Scientist: The target is a carrier domain-containing protein from Candidatus Woesebacteria, possibly just one domain of it.

Its sequence is: MDKVNEIKSLLAEQIGVEAEDIKETDSFSEDLHMGPAEMADFSETLKKLEVDMAKIDFTNIETVGELLETLELHE

The starting nanobody, numbered sequentially along its chain, is: QVQLVETGGGLVQAGGSLRLSCATSGFDSIIKERGWYRQAPGKERELVASIDGDDTTNYADSVKGRFTISRDNAKNTISLEMNSLKPDDTAVYYCNIRPVLDPGDQNWGQGTQVTVSS

Co-folded model of the target and the binder:
Amino acid sequence: MDKVNEIKSLLAEQIGVEAEDIKETDSFSEDLHMGPAEMADFSETLKKLEVDMAKIDFTNIETVGELLETLELHE
Amino acid sequence: QVQLVETGGGLVQAGGSLRLSCATSGFDSIIKERGWYRQAPGKERELVASIDGDDTTNYADSVKGRFTISRDNAKNTISLEMNSLKPDDTAVYYCNIRPVLDPGDQNWGQGTQVTVSS
């Protein structure tokens, strides 16, 4: 399973959608309707994975694609 | 392909120490957790120690205070420092890596035998 799909699957599970319905252009706040609590929960999920969390700044990441680019995961 | 190679086992007297090492390669999933497992004859494989991406560790109650897991991702290695060994620690020890979406079909290496004599 590629790493992009792994991230989308984690996100889909948290917000209750199908992973295939999450687009890289989706905004966390506007398209996926994730408020501060949902973003904090997702951040905690990511912190437990072997990813470079030092690069992740959710104040500067608005879309799914921006997160994937920051993690150096390419579609 | 995924490869896991365990080394460092052997015969040791009770109270002794061993350091196990695991060379890993071929993983292309996001890793959630790395672990050491063991299987004694007639028993199921059990988790001994685990470490996640946040360096949070967990240990089986039977080894707490005696075993220490660590990882060096730059060297693709997982280690298990085992101190104050007991005969009940006798088992084949395996390392493994748990991906974030666990498909349930992970490969296991051959393991390394640890035998603790009284």

Where is the site?

Colleague: It spans the target's helical residues K3, E6, I7, S9, L10 and K47 to L49, plus loop residues M1, D2, E50 and V51. All structures and outcomes here are computed, not measured.

Scientist: Can D28→S/S29→T/I30→H, in CDR1, be regarded as beneficial?

Colleague: No, it is predicted to be very detrimental. Originally, binder D28 grazes the target, S29 hydrogen-bonds to target E6, and I30 lies against target K3, E6, I7 and L49. The candidate has no reliable placement. Histidine may be too polar there, but the substitutions can't be separated.

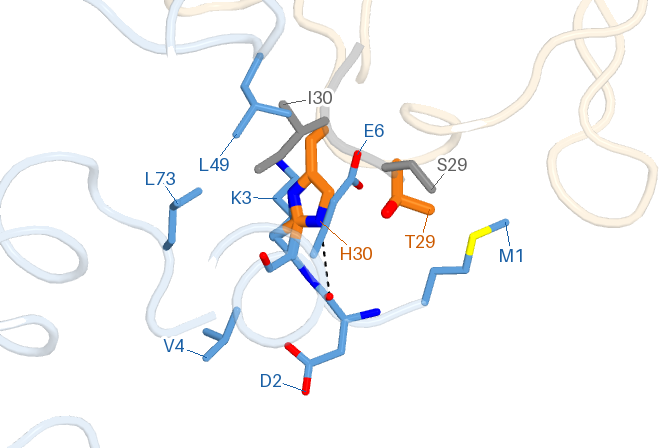
I30→H and S29→T near target K3, E6 and L49, with old side chains gray, new ones orange and target residues blue. Here and below, any dashes link polar atoms that lie close in one sampled model; the text follows the consensus of the predictions, so the two can differ.

Scientist: Say what I31→T/R34→K/D54→V does to the interaction.

Colleague: It loosens the modelled interaction greatly, leaving the pose uncertain. In CDR1, I31 and R34 both lean on target E50, with R34 forming a salt bridge, while CDR2's D54 brushes target K47 and K48. Lysine keeps the charge but lacks arginine's broad hydrogen-bonding group, one possible cause among several.

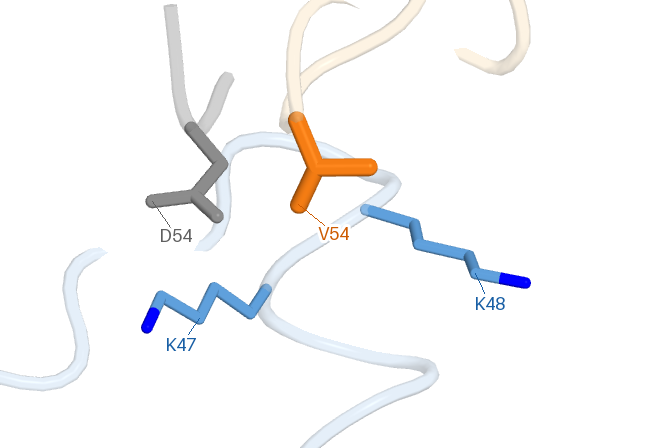
D54→V beside target K47 and K48.

Scientist: Does G53→S make this a weaker binder?

Colleague: Yes, far weaker in the prediction. G53, in CDR2, forms a backbone-to-backbone hydrogen bond with target K48, and with serine no clear pose emerges. Such a close approach may leave no room for a side chain.

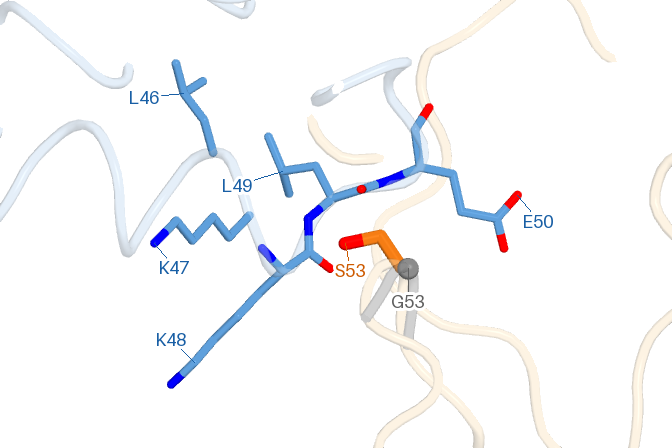
G53→S laid onto the earlier pose, near target K47 to E50.

Scientist: I30→W/I31→V/V100→N: good idea or bad idea?

Colleague: Bad idea; predicted binding drops steeply, and no dependable complex forms. V100, in CDR3, rests on target E6, L10 and L49, where asparagine would offer less hydrophobic contact. Tryptophan may also crowd I30's place, and valine shortens the side chain meeting target E50.

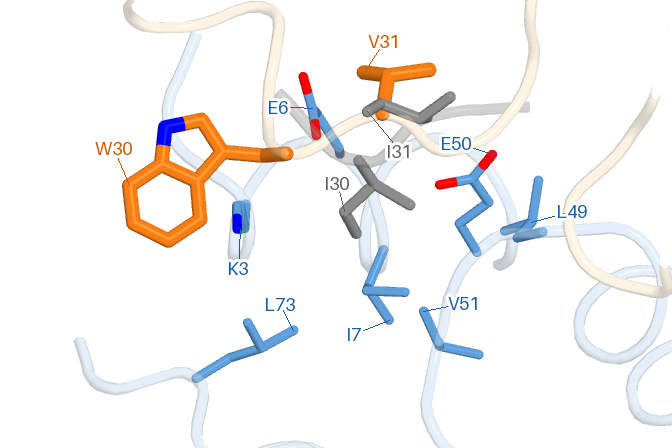
I30→W and I31→V laid onto the earlier pose, near target E6, L49 and E50.

Scientist: Does the target take well to I30→N/G53→V/D54→Y?

Colleague: No, the predicted harm is large, and the binding mode is unresolved. I30's hydrophobic contact turns polar, while CDR2 gains bulk beside target K47 and K48. Losing glycine might suffice, judging by the serine candidate.

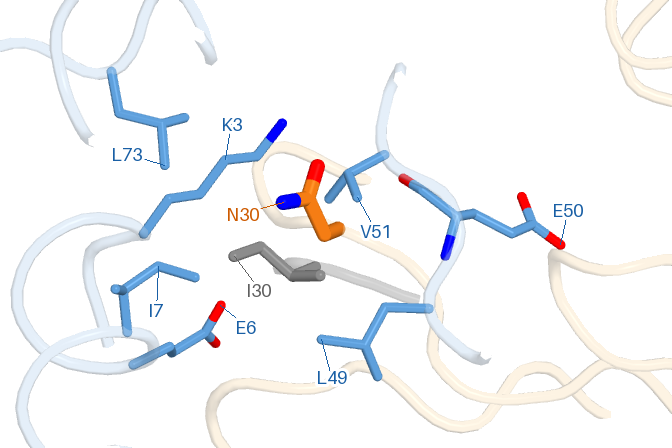
I30→N laid onto the earlier pose, near target K3, E6, I7 and L49.

Scientist: What does I31→N do by itself?

Colleague: It sharply loosens the predicted interaction, with no trustworthy pose. I31 lies against target E50, and their backbones share a hydrogen bond. Asparagine keeps those backbone groups, so isoleucine's shape or nonpolar surface probably matters.

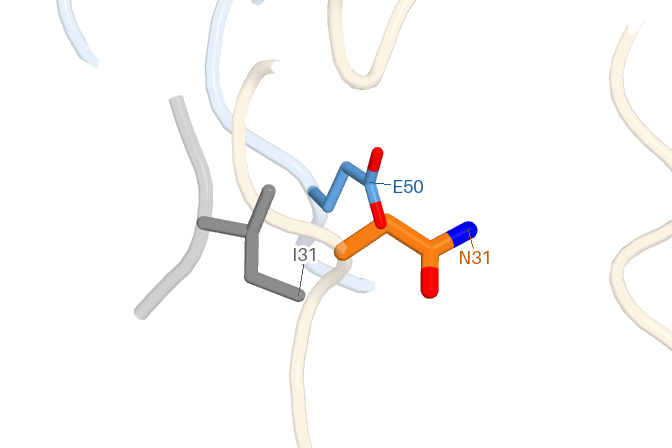
I31→N laid onto the earlier pose, beside target E50.

Scientist: Is the binder weaker with L101→D?

Colleague: Yes, it is expected to be much weaker, and can't be placed with confidence. L101, in CDR3, covers target M1, E6 and S9. Aspartate would remove hydrophobic surface and bring a negative charge near that glutamate.

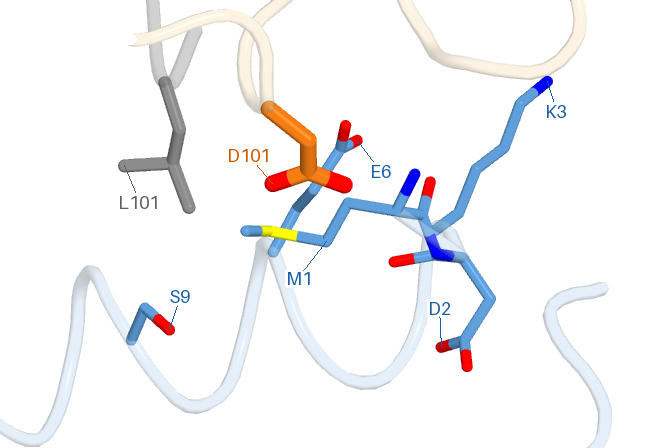
L101→D laid onto the earlier pose, near target M1, E6 and S9.

Scientist: Is I30→L a good idea or a bad one?

Colleague: Good idea; predicted affinity rises, and this becomes the working design. Leucine keeps the contacts with target K3, E6 and L49 and the backbone hydrogen bond to E6, but leaves I7. Binder D54 gains a salt bridge to target K47. Meanwhile I31 loses its backbone bond, and binder K32 and L101 ease away from target L49 and S9, respectively. The different branching may let the whole interface resettle.

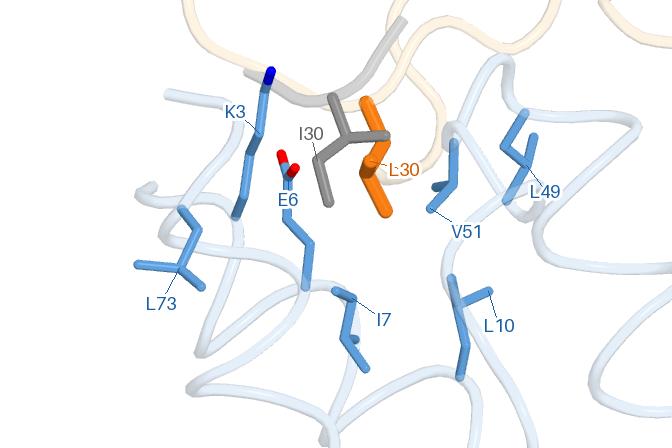
I30→L among target K3, E6, I7 and L49.

Scientist: Can D28→S/S29→N/V100→A be counted as beneficial?

Colleague: No, the model finds it strongly detrimental and settles on no pose. In the working design, D28 skims target M1 and K3, S29 bonds to target E6, and V100 touches target E6 and L49. Those contacts don't reveal which change matters.

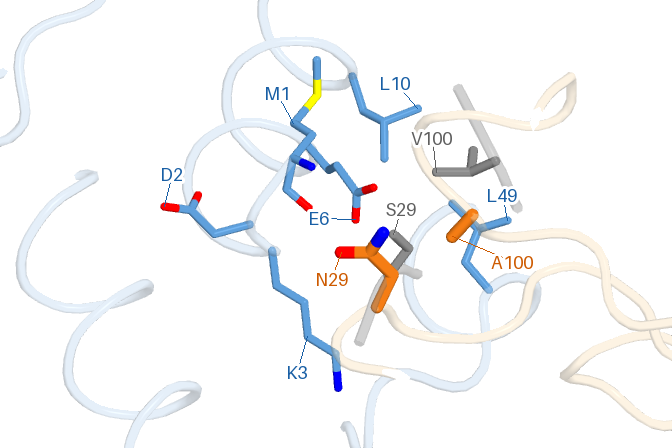
S29→N and V100→A laid onto the earlier pose, near target M1, E6 and L49.

Scientist: Say what K32→L/L101→F/D105→N does.

Colleague: It tightens the predicted interaction, and all of it is carried forward. L101 by now touches only target E6, whereas phenylalanine spreads across M1, E6, S9 and L10. CDR1 position 32 only grazes target K48 and L49 either way, and CDR3 position 105 makes no lasting contact. The ring is a plausible contributor, though this candidate doesn't isolate it.

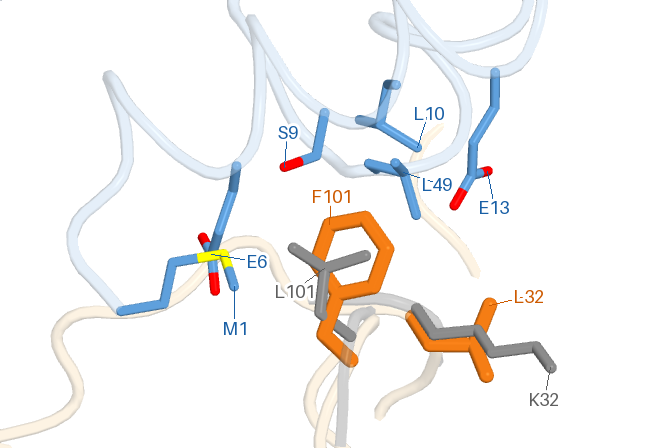
L101→F and K32→L, with target M1, E6, S9, L10 and L49.

Scientist: Does I31→P/F101→Y weaken binding?

Colleague: Yes, severely in the model, which gives no credible pose. Proline constrains the backbone where I31 meets target E50, and tyrosine adds a hydroxyl to the ring lying against target M1 and L10. Either could be responsible.

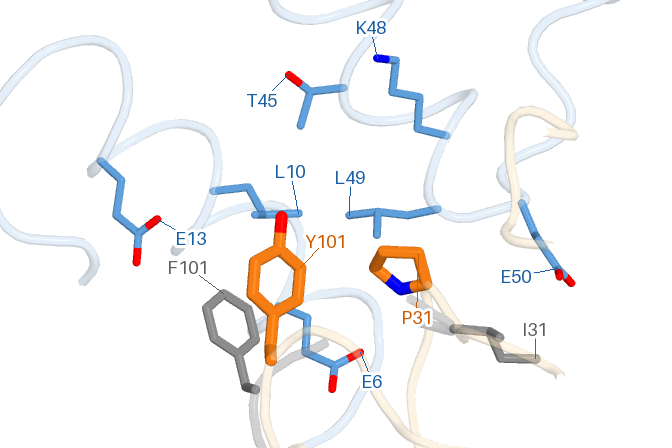
F101→Y and I31→P laid onto the earlier pose, near target E6, L10 and E50.

Scientist: And G53→W, good or bad?

Colleague: Bad; expected binding plunges, and the placement becomes unreliable. With both small serine and large tryptophan faring poorly, the backbone bond to target K48 seems to need glycine's compactness or flexibility.

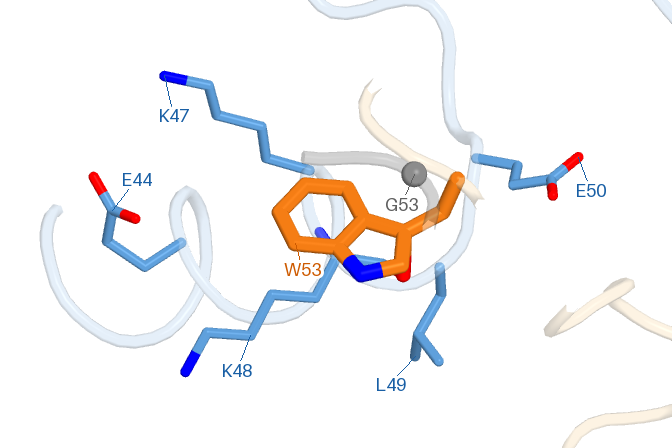
G53→W near target K47 to E50.

Scientist: Is S29→N/V100→A beneficial on the current working design?

Colleague: Yes, it is predicted to help, and both substitutions stay. N29 keeps serine's hydrogen bond to target E6, nestles against that residue, and reaches the backbone of target M1 with a new hydrogen bond. A100 touches target L49 as valine did. The pair fared badly earlier, but that candidate also carried D28→S and lacked K32→L/L101→F/D105→N, so either difference could explain the reversal.

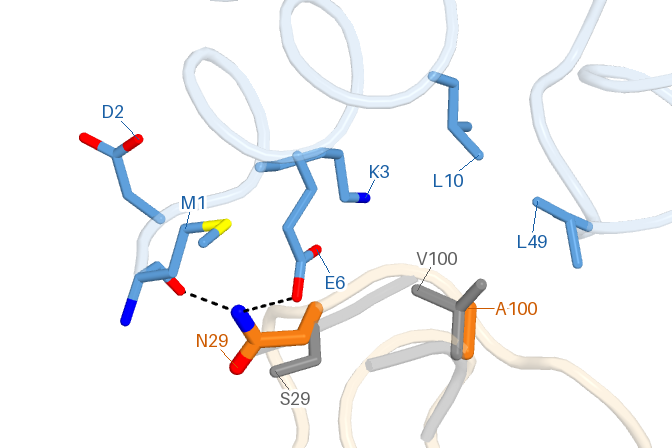
S29→N and V100→A near target M1, E6 and L49.

Scientist: What does I31→R do to the interaction?

Colleague: It loosens it drastically in the prediction, leaving no firm pose. Arginine might seem a natural partner for target E50, but binder R34 already supplies that salt bridge. As with asparagine, losing isoleucine's compact nonpolar contact may be the problem.

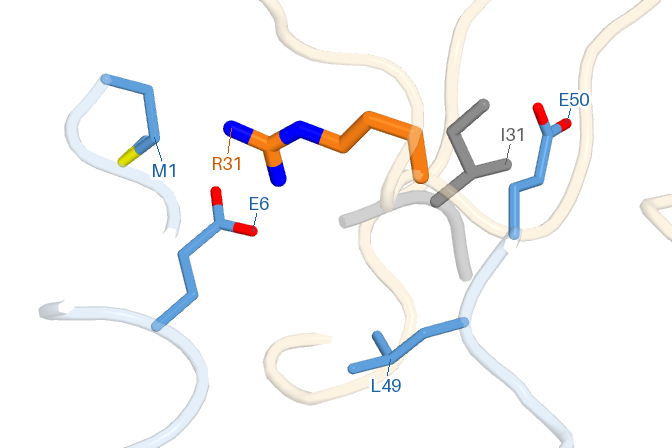
I31→R near target L49 and E50.

Scientist: Does L30→R make for a weaker binder?

Colleague: Yes, predicted binding is far weaker, with no convincing arrangement. Leucine fits against target K3, E6 and L49. A long, charged side chain probably suits that partly hydrophobic spot poorly, despite the nearby glutamate.

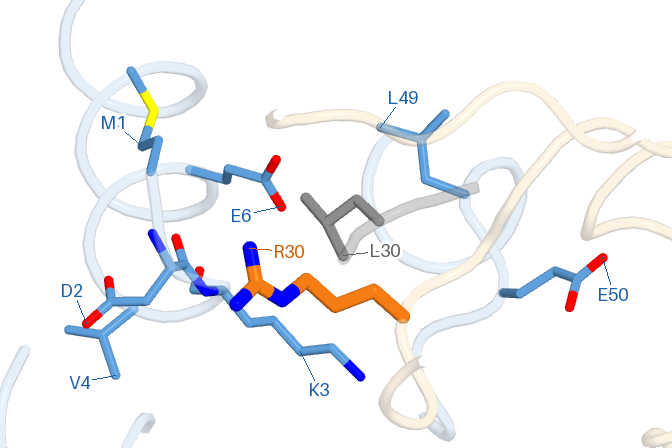
L30→R laid onto the earlier pose, near target K3, E6 and L49.

Scientist: Good idea or bad: I31→Q/L32→F/D54→P?

Colleague: Bad; modelled binding falls a long way, and the pose is indeterminate. The candidate replaces I31 at target E50, enlarges a residue that scarcely reaches the target, and removes the charge D54 pairs with target K47. Their separate effects are unknown.

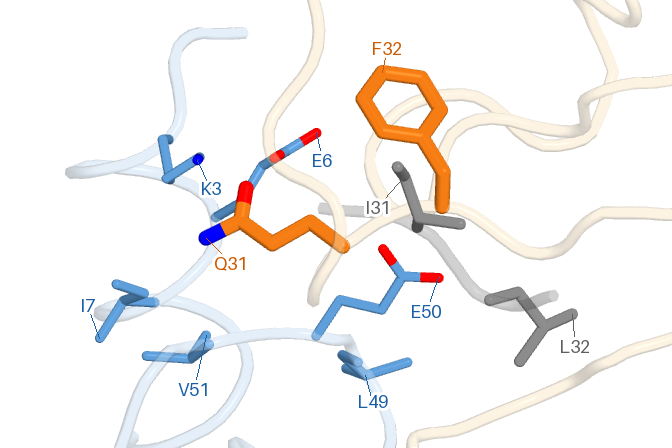
L32→F and I31→Q laid onto the earlier pose, near target L49 and E50.

Scientist: Can F101→L be regarded as beneficial?

Colleague: No, it is predicted to be detrimental, though a pose remains. Leucine holds target E6 and L10 but loses M1 and S9. This isolates phenylalanine's value, which likely comes from its broader nonpolar face.

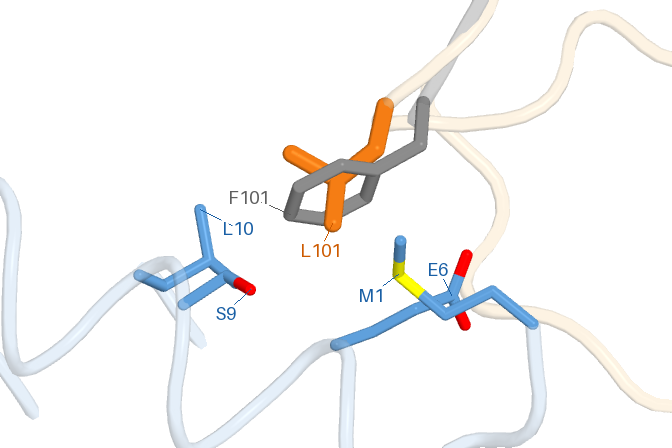
F101→L against target M1, E6, S9 and L10.

Scientist: So which design is best overall?

Colleague: The one carrying S29→N/I30→L/K32→L/V100→A/L101→F/D105→N. It is predicted to bind far better than the start, with a confidently modelled interface.

Its sequence is: QVQLVETGGGLVQAGGSLRLSCATSGFDNLILERGWYRQAPGKERELVASIDGDDTTNYADSVKGRFTISRDNAKNTISLEMNSLKPDDTAVYYCNIRPAFDPGNQNWGQGTQVTVSS

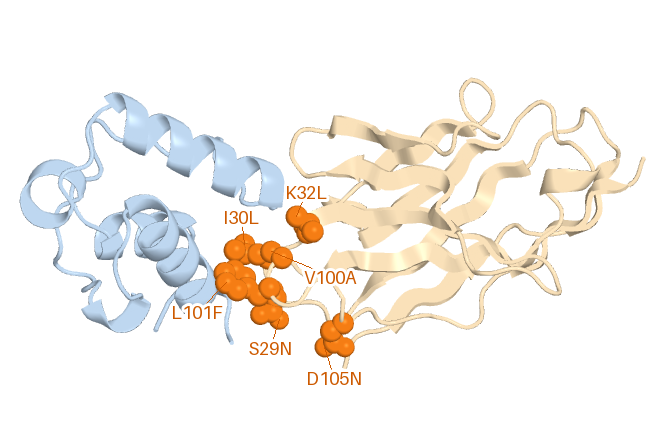
The final complex, with the target pale blue, the binder pale orange and side chains that differ from the start as orange spheres.

Scientist: What does this target want from a binder?

Colleague: Around the target's first helix and L49, the predictions favor nonpolar cover from binder L30 and F101, with N29 hydrogen-bonding to target M1 and E6. Alanine suffices at 100, at least alongside N29. At target E50, they favor I31 for packing, with R34's salt bridge and framework N73's hydrogen bond retained. Near target K47 and K48, the preferred design has G53 for a close backbone approach and an acidic D54.

They disfavor any of the side chains tried at 53, polar replacements at 31, arginine at 30 and aspartate at 101. Even beside this site's charged residues, the modelled preference at 30, 31 and 101 is for a well-fitting hydrophobic side chain.